User: The target is an ArsC/Spx/MgsR family protein from Lactococcus petauri: MNTGIKFYYRERCISSLKARDWFKSHNLIVQHLDLMDISQKDLLHLVSLTEIGLEEILKNKGRFNRKFLERSFQFSNKSLFESLSFLETHTEFLRSPIILNEDKYMLGFNTEEIRQFLPPIYRELERAGGYNFLLS

The starting design is a 68-residue minibinder: SNGAQENLSPEQREINAKALRLLTKEKAFLQREIQKLAKEGSKSAKVQIAQKRAHKAMYRAEYDMVAQ

Predicted structure:
Amino acid sequence: MNTGIKFYYRERCISSLKARDWFKSHNLIVQHLDLMDISQKDLLHLVSLTEIGLEEILKNKGRFNRKFLERSFQFSNKSLFESLSFLETHTEFLRSPIILNEDKYMLGFNTEEIRQFLPPIYRELERAGGYNFLLS
Amino acid sequence: SNGAQENLSPEQREINAKALRLLTKEKAFLQREIQKLAKEGSKSAKVQIAQKRAHKAMYRAEYDMVAQ
Repeated sequence: MNTGIKFYYRERCISSLKARDWFKSHNLIVQHLDLMDISQKDLLHLVSLTEIGLEEILKNKGRFNRKFLERSFQFSNKSLFESLSFLETHTEFLRSPIILNEDKYMLGFNTEEIRQFLPPIYRELERAGGYNFLLS
Repeated sequence: SNGAQENLSPEQREINAKALRLLTKEKAFLQREIQKLAKEGSKSAKVQIAQKRAHKAMYRAEYDMVAQ
């Protein structure tokens, strides 16, 4: 189902491979995009869906390592649009993969969170035991 | 002036609406961080509060610019 799911992957990223394989195994067709090509429009949309904002989408969000402190300084003097423009050209700061549609997002790979992208009919088929046995 | 707003595409109007909501959220987050730091009361916390207040003011100016 190629309606609204954008899958922003990164090369040599284990979480990106796991998410790709999960979508394939569930017969969900998603738009495959290189994370290096993420647009400012999609970054704004992504951040607007997050609970806490820009900090959620950055690598090393653990706040207590030296790289986080240096990164915090770098964003502490930027407006919102300055921050988005910076990230559009410095995508190495972003978590990967980024999975995004009109109202849902996921950063990285989590087997429970990714299920939010399943169509409602898929959950009915799971209850009835009707989903693809190749996944078992 | 209003003339700039009337010439915005539907897409640009949606972008601006998202930006306004996000700026509100970011300012609220900074305010909560300031409140936590005020409870801590250390010298380091006072420096961080000043920095976060300046950042919040920057977001307020950006909000006003987008909303005009």

How does it sit?

Expert: Every structure and outcome here comes from prediction rather than measurement. The binder's second helix runs along the target from Lys41 to Glu55, also reaching its Leu80 and Phe81. The third helix follows the target from Ser76 through a loop to Phe81. The starting design is the current lead until a variant beats it.

User: Binder Glu26, in the second helix, hydrogen-bonds to the target's Leu54 backbone, near its like-charged Glu55. What would you anticipate from lysine in place of Glu26?

Expert: A predicted decline, so the current lead stays. Lysine forms a salt bridge with Glu55 but gives up the backbone bond, which apparently matters more than matching charges.

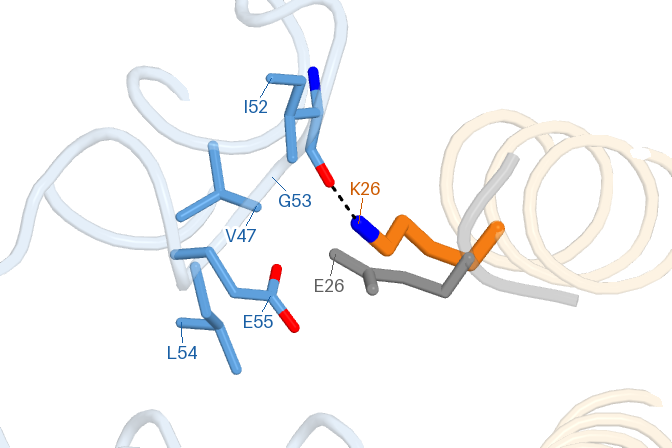
Lysine in place of binder Glu26 near target Leu54 and Glu55, with the old side chain gray, the new one orange and target residues blue. The close-ups each come from a single predicted structure, whose polar contacts are dashed; the text counts only contacts that most of the models share.

User: Second-helix Phe29 grazes the target's Ile52 and Glu55, and third-helix Val66 grazes its Phe81. Do tyrosine in place of Phe29 and isoleucine in place of Val66 strengthen binding?

Expert: Yes, predicted binding strengthens, and this becomes the current lead. Both slightly larger side chains now rest against those same partners, and binder Gln51 reaches target Phe73. Fuller packing probably helps, though neither substitution can be credited alone.

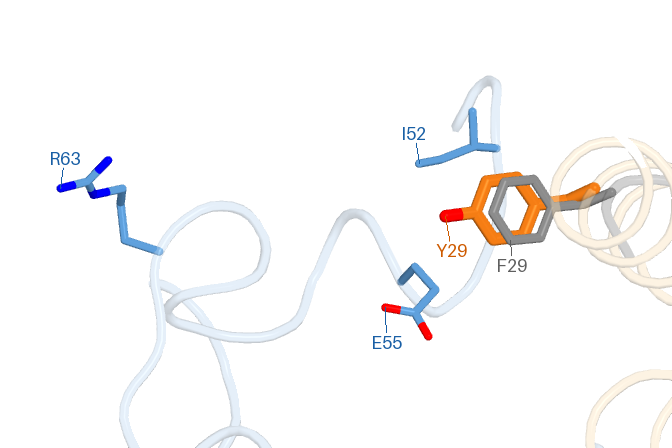
Tyrosine in place of Phe29, with target Ile52, Glu55 and Arg63.

User: Third-helix His55 hydrogen-bonds to the target backbone at Phe75, Ser76 and Lys78. How is recognition affected by glutamate in place of His55, with arginine in place of the newly packed Tyr29?

Expert: Predicted recognition suffers badly, and no convincing pose emerges. Glutamate cannot donate hydrogen bonds to backbone carbonyls as histidine can, and arginine lacks tyrosine's ring, so either could be responsible.

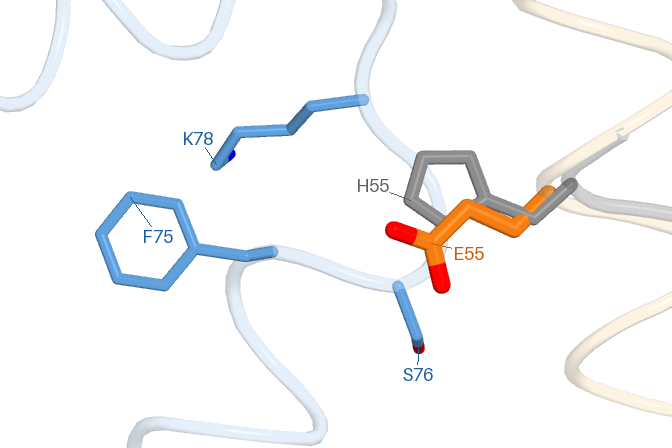
Glutamate in place of His55, overlaid on the earlier pose beside target Phe75, Ser76 and Lys78.

User: Second-helix Ala19 lies against the target's Phe81. Does isoleucine in place of Ala19 make a better or a worse binder?

Expert: A worse one, by prediction. Isoleucine meets target Leu44 instead, while binder Ile15 loses Leu44, Gln51 loses Phe73 and Glu62 loses its hydrogen bond to Ser79. The branched side chain may be too bulky here.

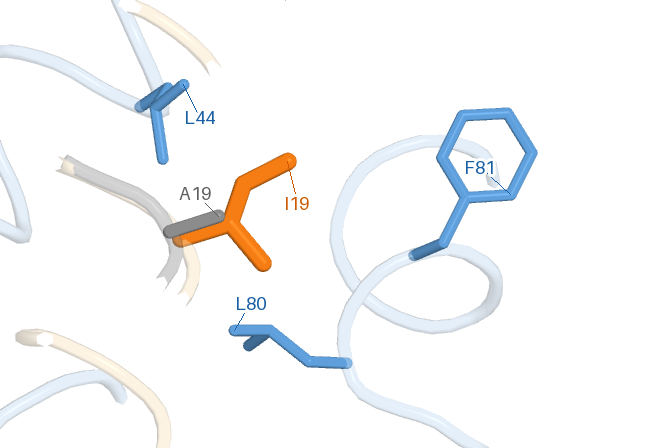
Isoleucine in place of Ala19, with target Leu44, Leu80 and Phe81.

User: Third-helix Gln51 touches the target's Phe73 and Ser76, hydrogen-bonding to the serine. What should I expect from leucine in place of Gln51?

Expert: A steep predicted decline, with no reliable placement of the binder. Leucine's side chain cannot hydrogen-bond, which suggests this spot needs a polar group despite the nearby aromatic ring.

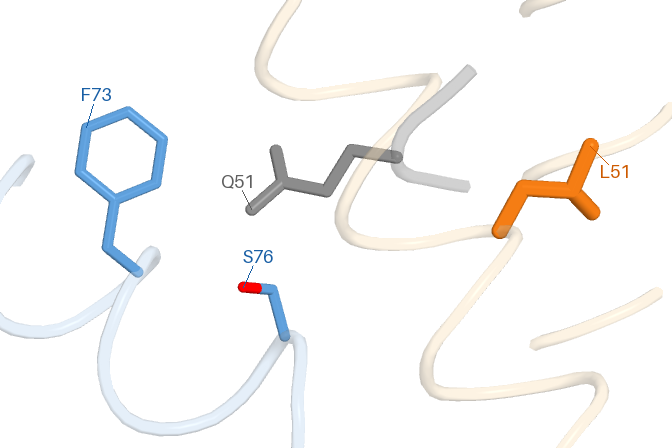
Leucine in place of Gln51, overlaid on the earlier pose beside target Phe73 and Ser76.

User: Glu11, early in the second helix, forms a salt bridge with the target's Lys41. Does tyrosine in place of Glu11 strengthen binding?

Expert: No, modelled binding weakens. The ring lies against Lys41, binder Tyr29 gains a hydrogen bond to Glu55 and His55 packs against Phe75, but Gln51 loses Phe73. In this setting, those gains may not repay the missing charge pair.

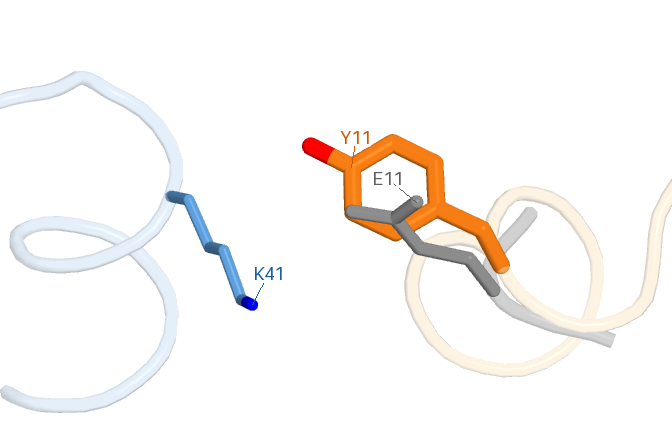
Tyrosine in place of Glu11, beside target Lys41.

User: Third-helix Glu62 hydrogen-bonds to the target's Ser79 and the backbone of Leu80 and Phe81. What happens to recognition with arginine in place of Glu62, plus isoleucine in place of Ala19, next to Phe81?

Expert: It suffers heavily in the prediction, leaving no trustworthy pose. Isoleucine alone costs less, so arginine probably adds harm. Glutamate can accept hydrogen bonds from backbone amides at the start of a target helix, whereas arginine is a donor.

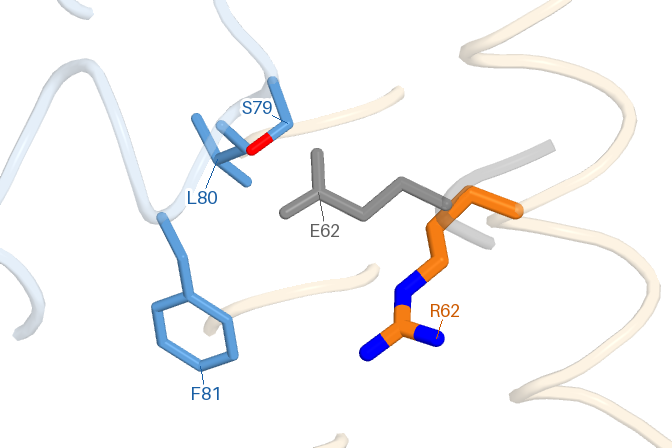
Arginine in place of Glu62, with target Ser79, Leu80 and Phe81.

User: Second-helix Leu22 sits against the target's Val47 and Leu80. Is the binder better or worse with alanine in place of Leu22?

Expert: Better, as predicted, and this is now the current lead. Alanine keeps both partners. Binder Lys18 gains packing with Ser48, Lys25 with Thr50, and Gln51 bonds to the Ser76 backbone. The Ile15–Leu44 and Gln51–Phe73 packing and the Glu62–Ser79 hydrogen bond drop out. A smaller side chain may let the helix settle closer.

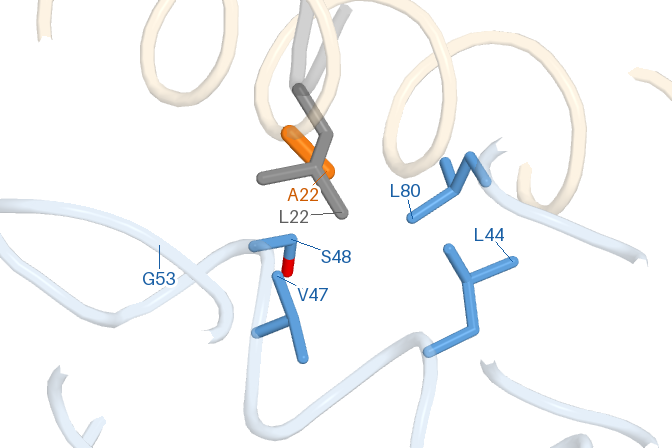
Alanine in place of Leu22, with target Val47, Ser48 and Leu80.

User: In the second helix, Ile15 now only brushes the target's Leu44, and Arg32 its Ile52. What would you anticipate from threonine in place of Ile15 and proline in place of Arg32?

Expert: A large computed decline. Threonine touches target Phe81, proline finds no consistent partner, and Gln51 loses its bond to the Ser76 backbone. Proline disrupts helices, making it a plausible cause, but threonine may contribute.

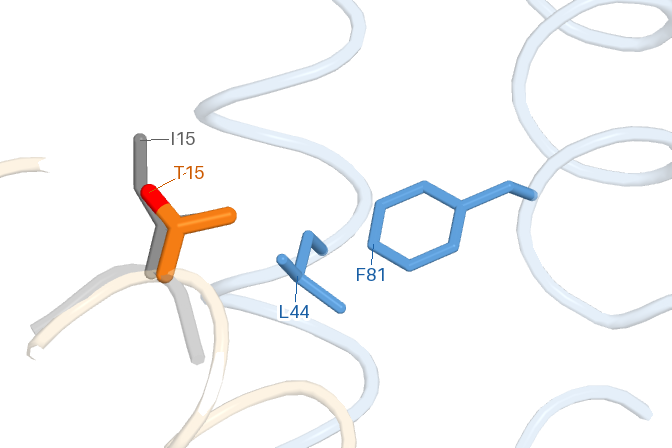
Threonine in place of Ile15, with target Leu44 and Phe81.

User: Glu11 still pairs with the target's Lys41. Does tyrosine in place of Glu11 strengthen binding now that the binder carries Ala22?

Expert: No, predicted binding stays about the same, so glutamate remains. Tyrosine again trades the salt bridge for packing against Lys41. The contacts don't explain why this costs less than before.

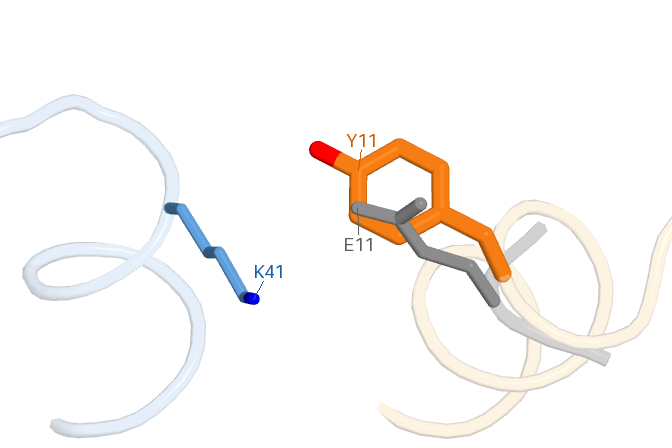
Tyrosine in place of Glu11 in the Ala22 design, beside target Lys41.

User: How does recognition respond to valine in place of Ile15, which skims target Leu44, and threonine in place of His55, with its bonds to the target backbone?

Expert: Modelled recognition suffers. Valine only skims Leu44 and Phe81, and threonine bonds to Ser76 alone. The Glu11 salt bridge, Ala22's contact with Leu80 and Gln51's backbone bond also disappear. Threonine may be too short to span the loop, though valine's share is unknown.

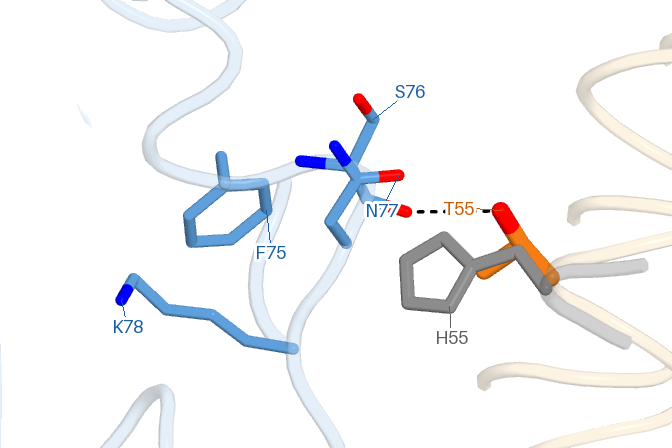
Threonine in place of His55, with target Phe75, Ser76, Asn77 and Lys78.

User: Second-helix Lys18 lies along the target's Leu44, His45 and Ser48, hydrogen-bonding to the histidine. Is asparagine in place of Lys18 better or worse?

Expert: Neither; the prediction is comparable, and lysine stays. Asparagine keeps Leu44 and Ser48 but misses His45, while binder Ala19 gains Leu44 and Ala22 loses Leu80. The His45 bond seems dispensable.

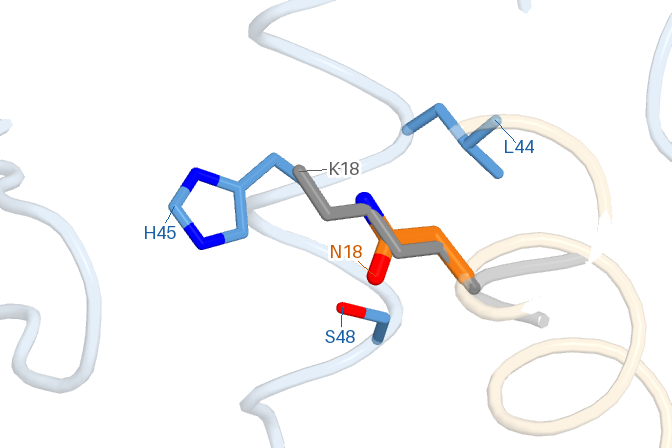
Asparagine in place of Lys18, with target Leu44, His45 and Ser48.

User: In the second helix, Leu23 contacts the target's Leu80, and Lys25 bonds to its backbone at Ser48 and Thr50. What should I expect from tyrosine in place of Leu23 and arginine in place of Lys25?

Expert: A sharp predicted decline. Tyrosine keeps Leu80, and arginine keeps the Thr50 bond and touches Glu51 but loses Ser48. Binder Ile15 gains Phe81, yet the Glu11 salt bridge and backbone bonds from Gln51 and His55 go. Added bulk at either position may shift the whole binder.

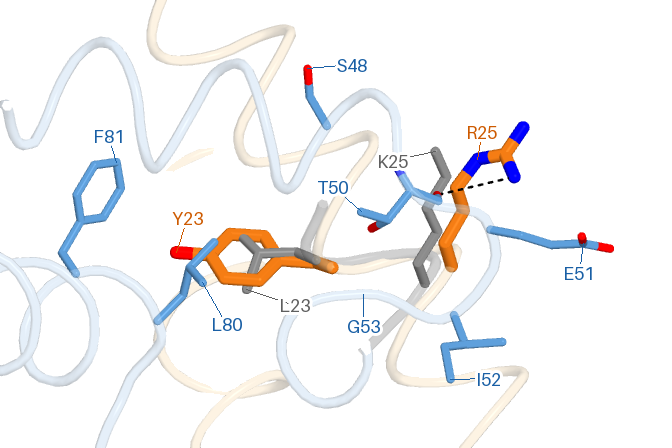
Tyrosine in place of Leu23 and arginine in place of Lys25, with target Ser48, Thr50, Glu51 and Leu80.

User: Arg32 has just that glancing contact with target Ile52. Does phenylalanine in place of Arg32 strengthen binding?

Expert: No, computed binding is about level, and it isn't kept. The ring makes no lasting contact, and Gln51's backbone bond lapses. Position 32 probably lies too far out to add much.

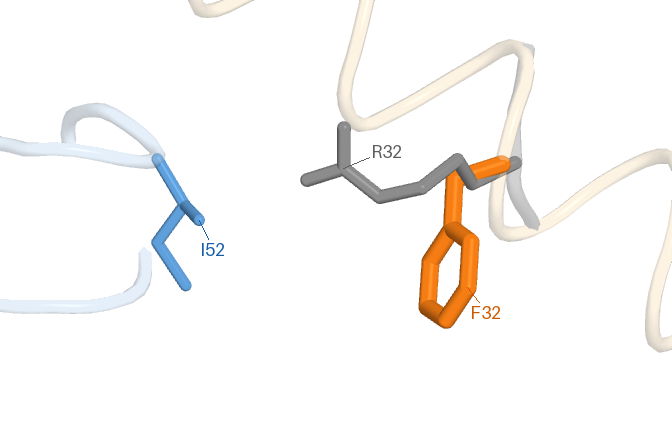
Phenylalanine in place of Arg32, near target Ile52.

User: Ala22 touches the target's Val47 and Leu80, while second-helix Glu33 has no regular partner. How does recognition fare with serine in place of Ala22 and aspartate in place of Glu33?

Expert: It looks essentially the same in the prediction, so the current lead holds. Serine exchanges packing for a hydrogen bond to the Ser48 backbone, aspartate stays unengaged, and His55 loses its Phe75 bond. This fits small size mattering at position 22.

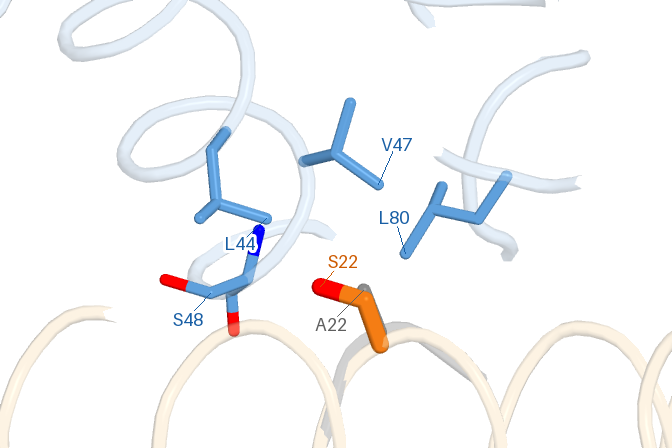
Serine in place of Ala22, with target Val47, Ser48 and Leu80.

User: Glu11 pairs with target Lys41, and Lys25 holds the target backbone at Ser48 and Thr50. Do leucine in place of Glu11 and glutamate in place of Lys25 make a better or a worse binder?

Expert: A far worse one, by prediction. Leucine hardly reaches Lys41, and glutamate bonds to Thr50 but loses both backbone bonds. Binder Arg21 picks up the Ser48 backbone, but Ala22 loses Leu80, and Gln51 and His55 each lose a backbone bond. Carbonyls at the end of a target helix would suit glutamate poorly, though leucine may share the blame.

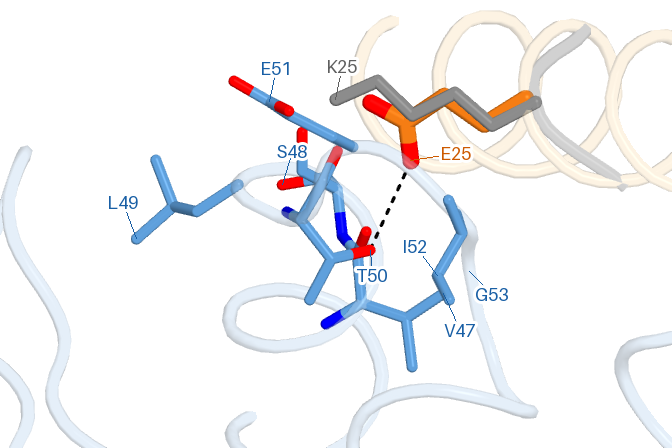
Glutamate in place of Lys25, with target Ser48, Thr50 and Glu51.

User: What would you anticipate from glutamine in place of Lys25, facing that same Ser48 and Thr50 backbone?

Expert: Essentially no predicted change, so lysine stays. Glutamine keeps both backbone bonds, although the packing with Thr50 and Gln51's backbone bond are lost. Donating hydrogen bonds here seems to matter more than positive charge.

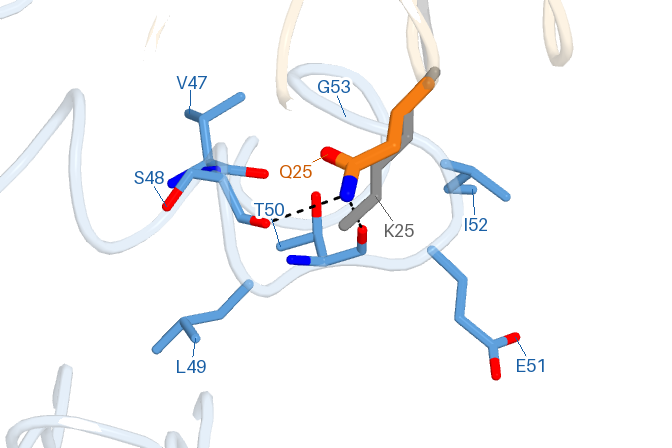
Glutamine in place of Lys25, with target Ser48, Leu49 and Thr50.

User: Which design is best overall?

Expert: The one carrying Ala22, Tyr29 and Ile66, which has a confidently modelled interface and is predicted to bind far better than the start: SNGAQENLSPEQREINAKALRALTKEKAYLQREIQKLAKEGSKSAKVQIAQKRAHKAMYRAEYDMIAQ

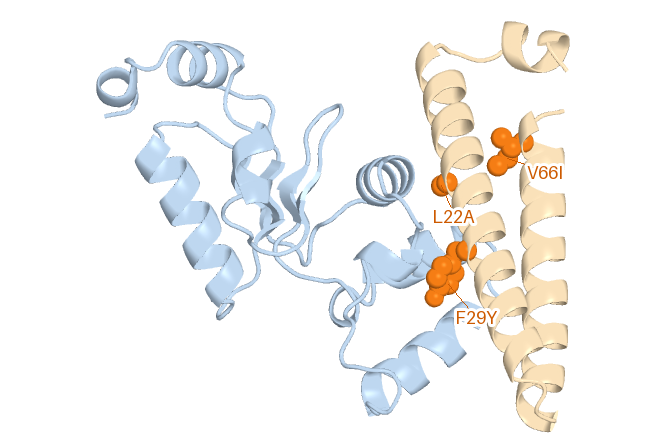
The final complex, with the target pale blue, the binder pale orange and side chains that differ from the start as orange spheres.

User: What does this target want from a binder?

Expert: The predictions favor polar side chains matched to its exposed backbone. On the binder, that means Glu26 at target Leu54, Gln51 at Ser76, and lysine or glutamine at position 25 for Ser48 and Thr50. His55 at Phe75, Ser76 and Lys78, and Glu62 at Leu80 and Phe81, also look important, though they change only in paired substitutions.

Around target Val47, Leu80 and Phe81, the predictions favor small residues at binder positions 19 and 22, with Leu23 and Tyr59 covering Leu80 and Met58 along the loop. Tyr29, against Ile52 and Glu55, helps in combination with Ile66. Positions 18 and 32 appear more tolerant, and tolerance at 11 depends on the design.

They disfavor bulk at 19, lysine at 26 and leucine at 51. On less direct evidence, also avoid arginine at 62, glutamate at 25 or 55, the Tyr23 and Arg25 pairing, and proline within the second helix.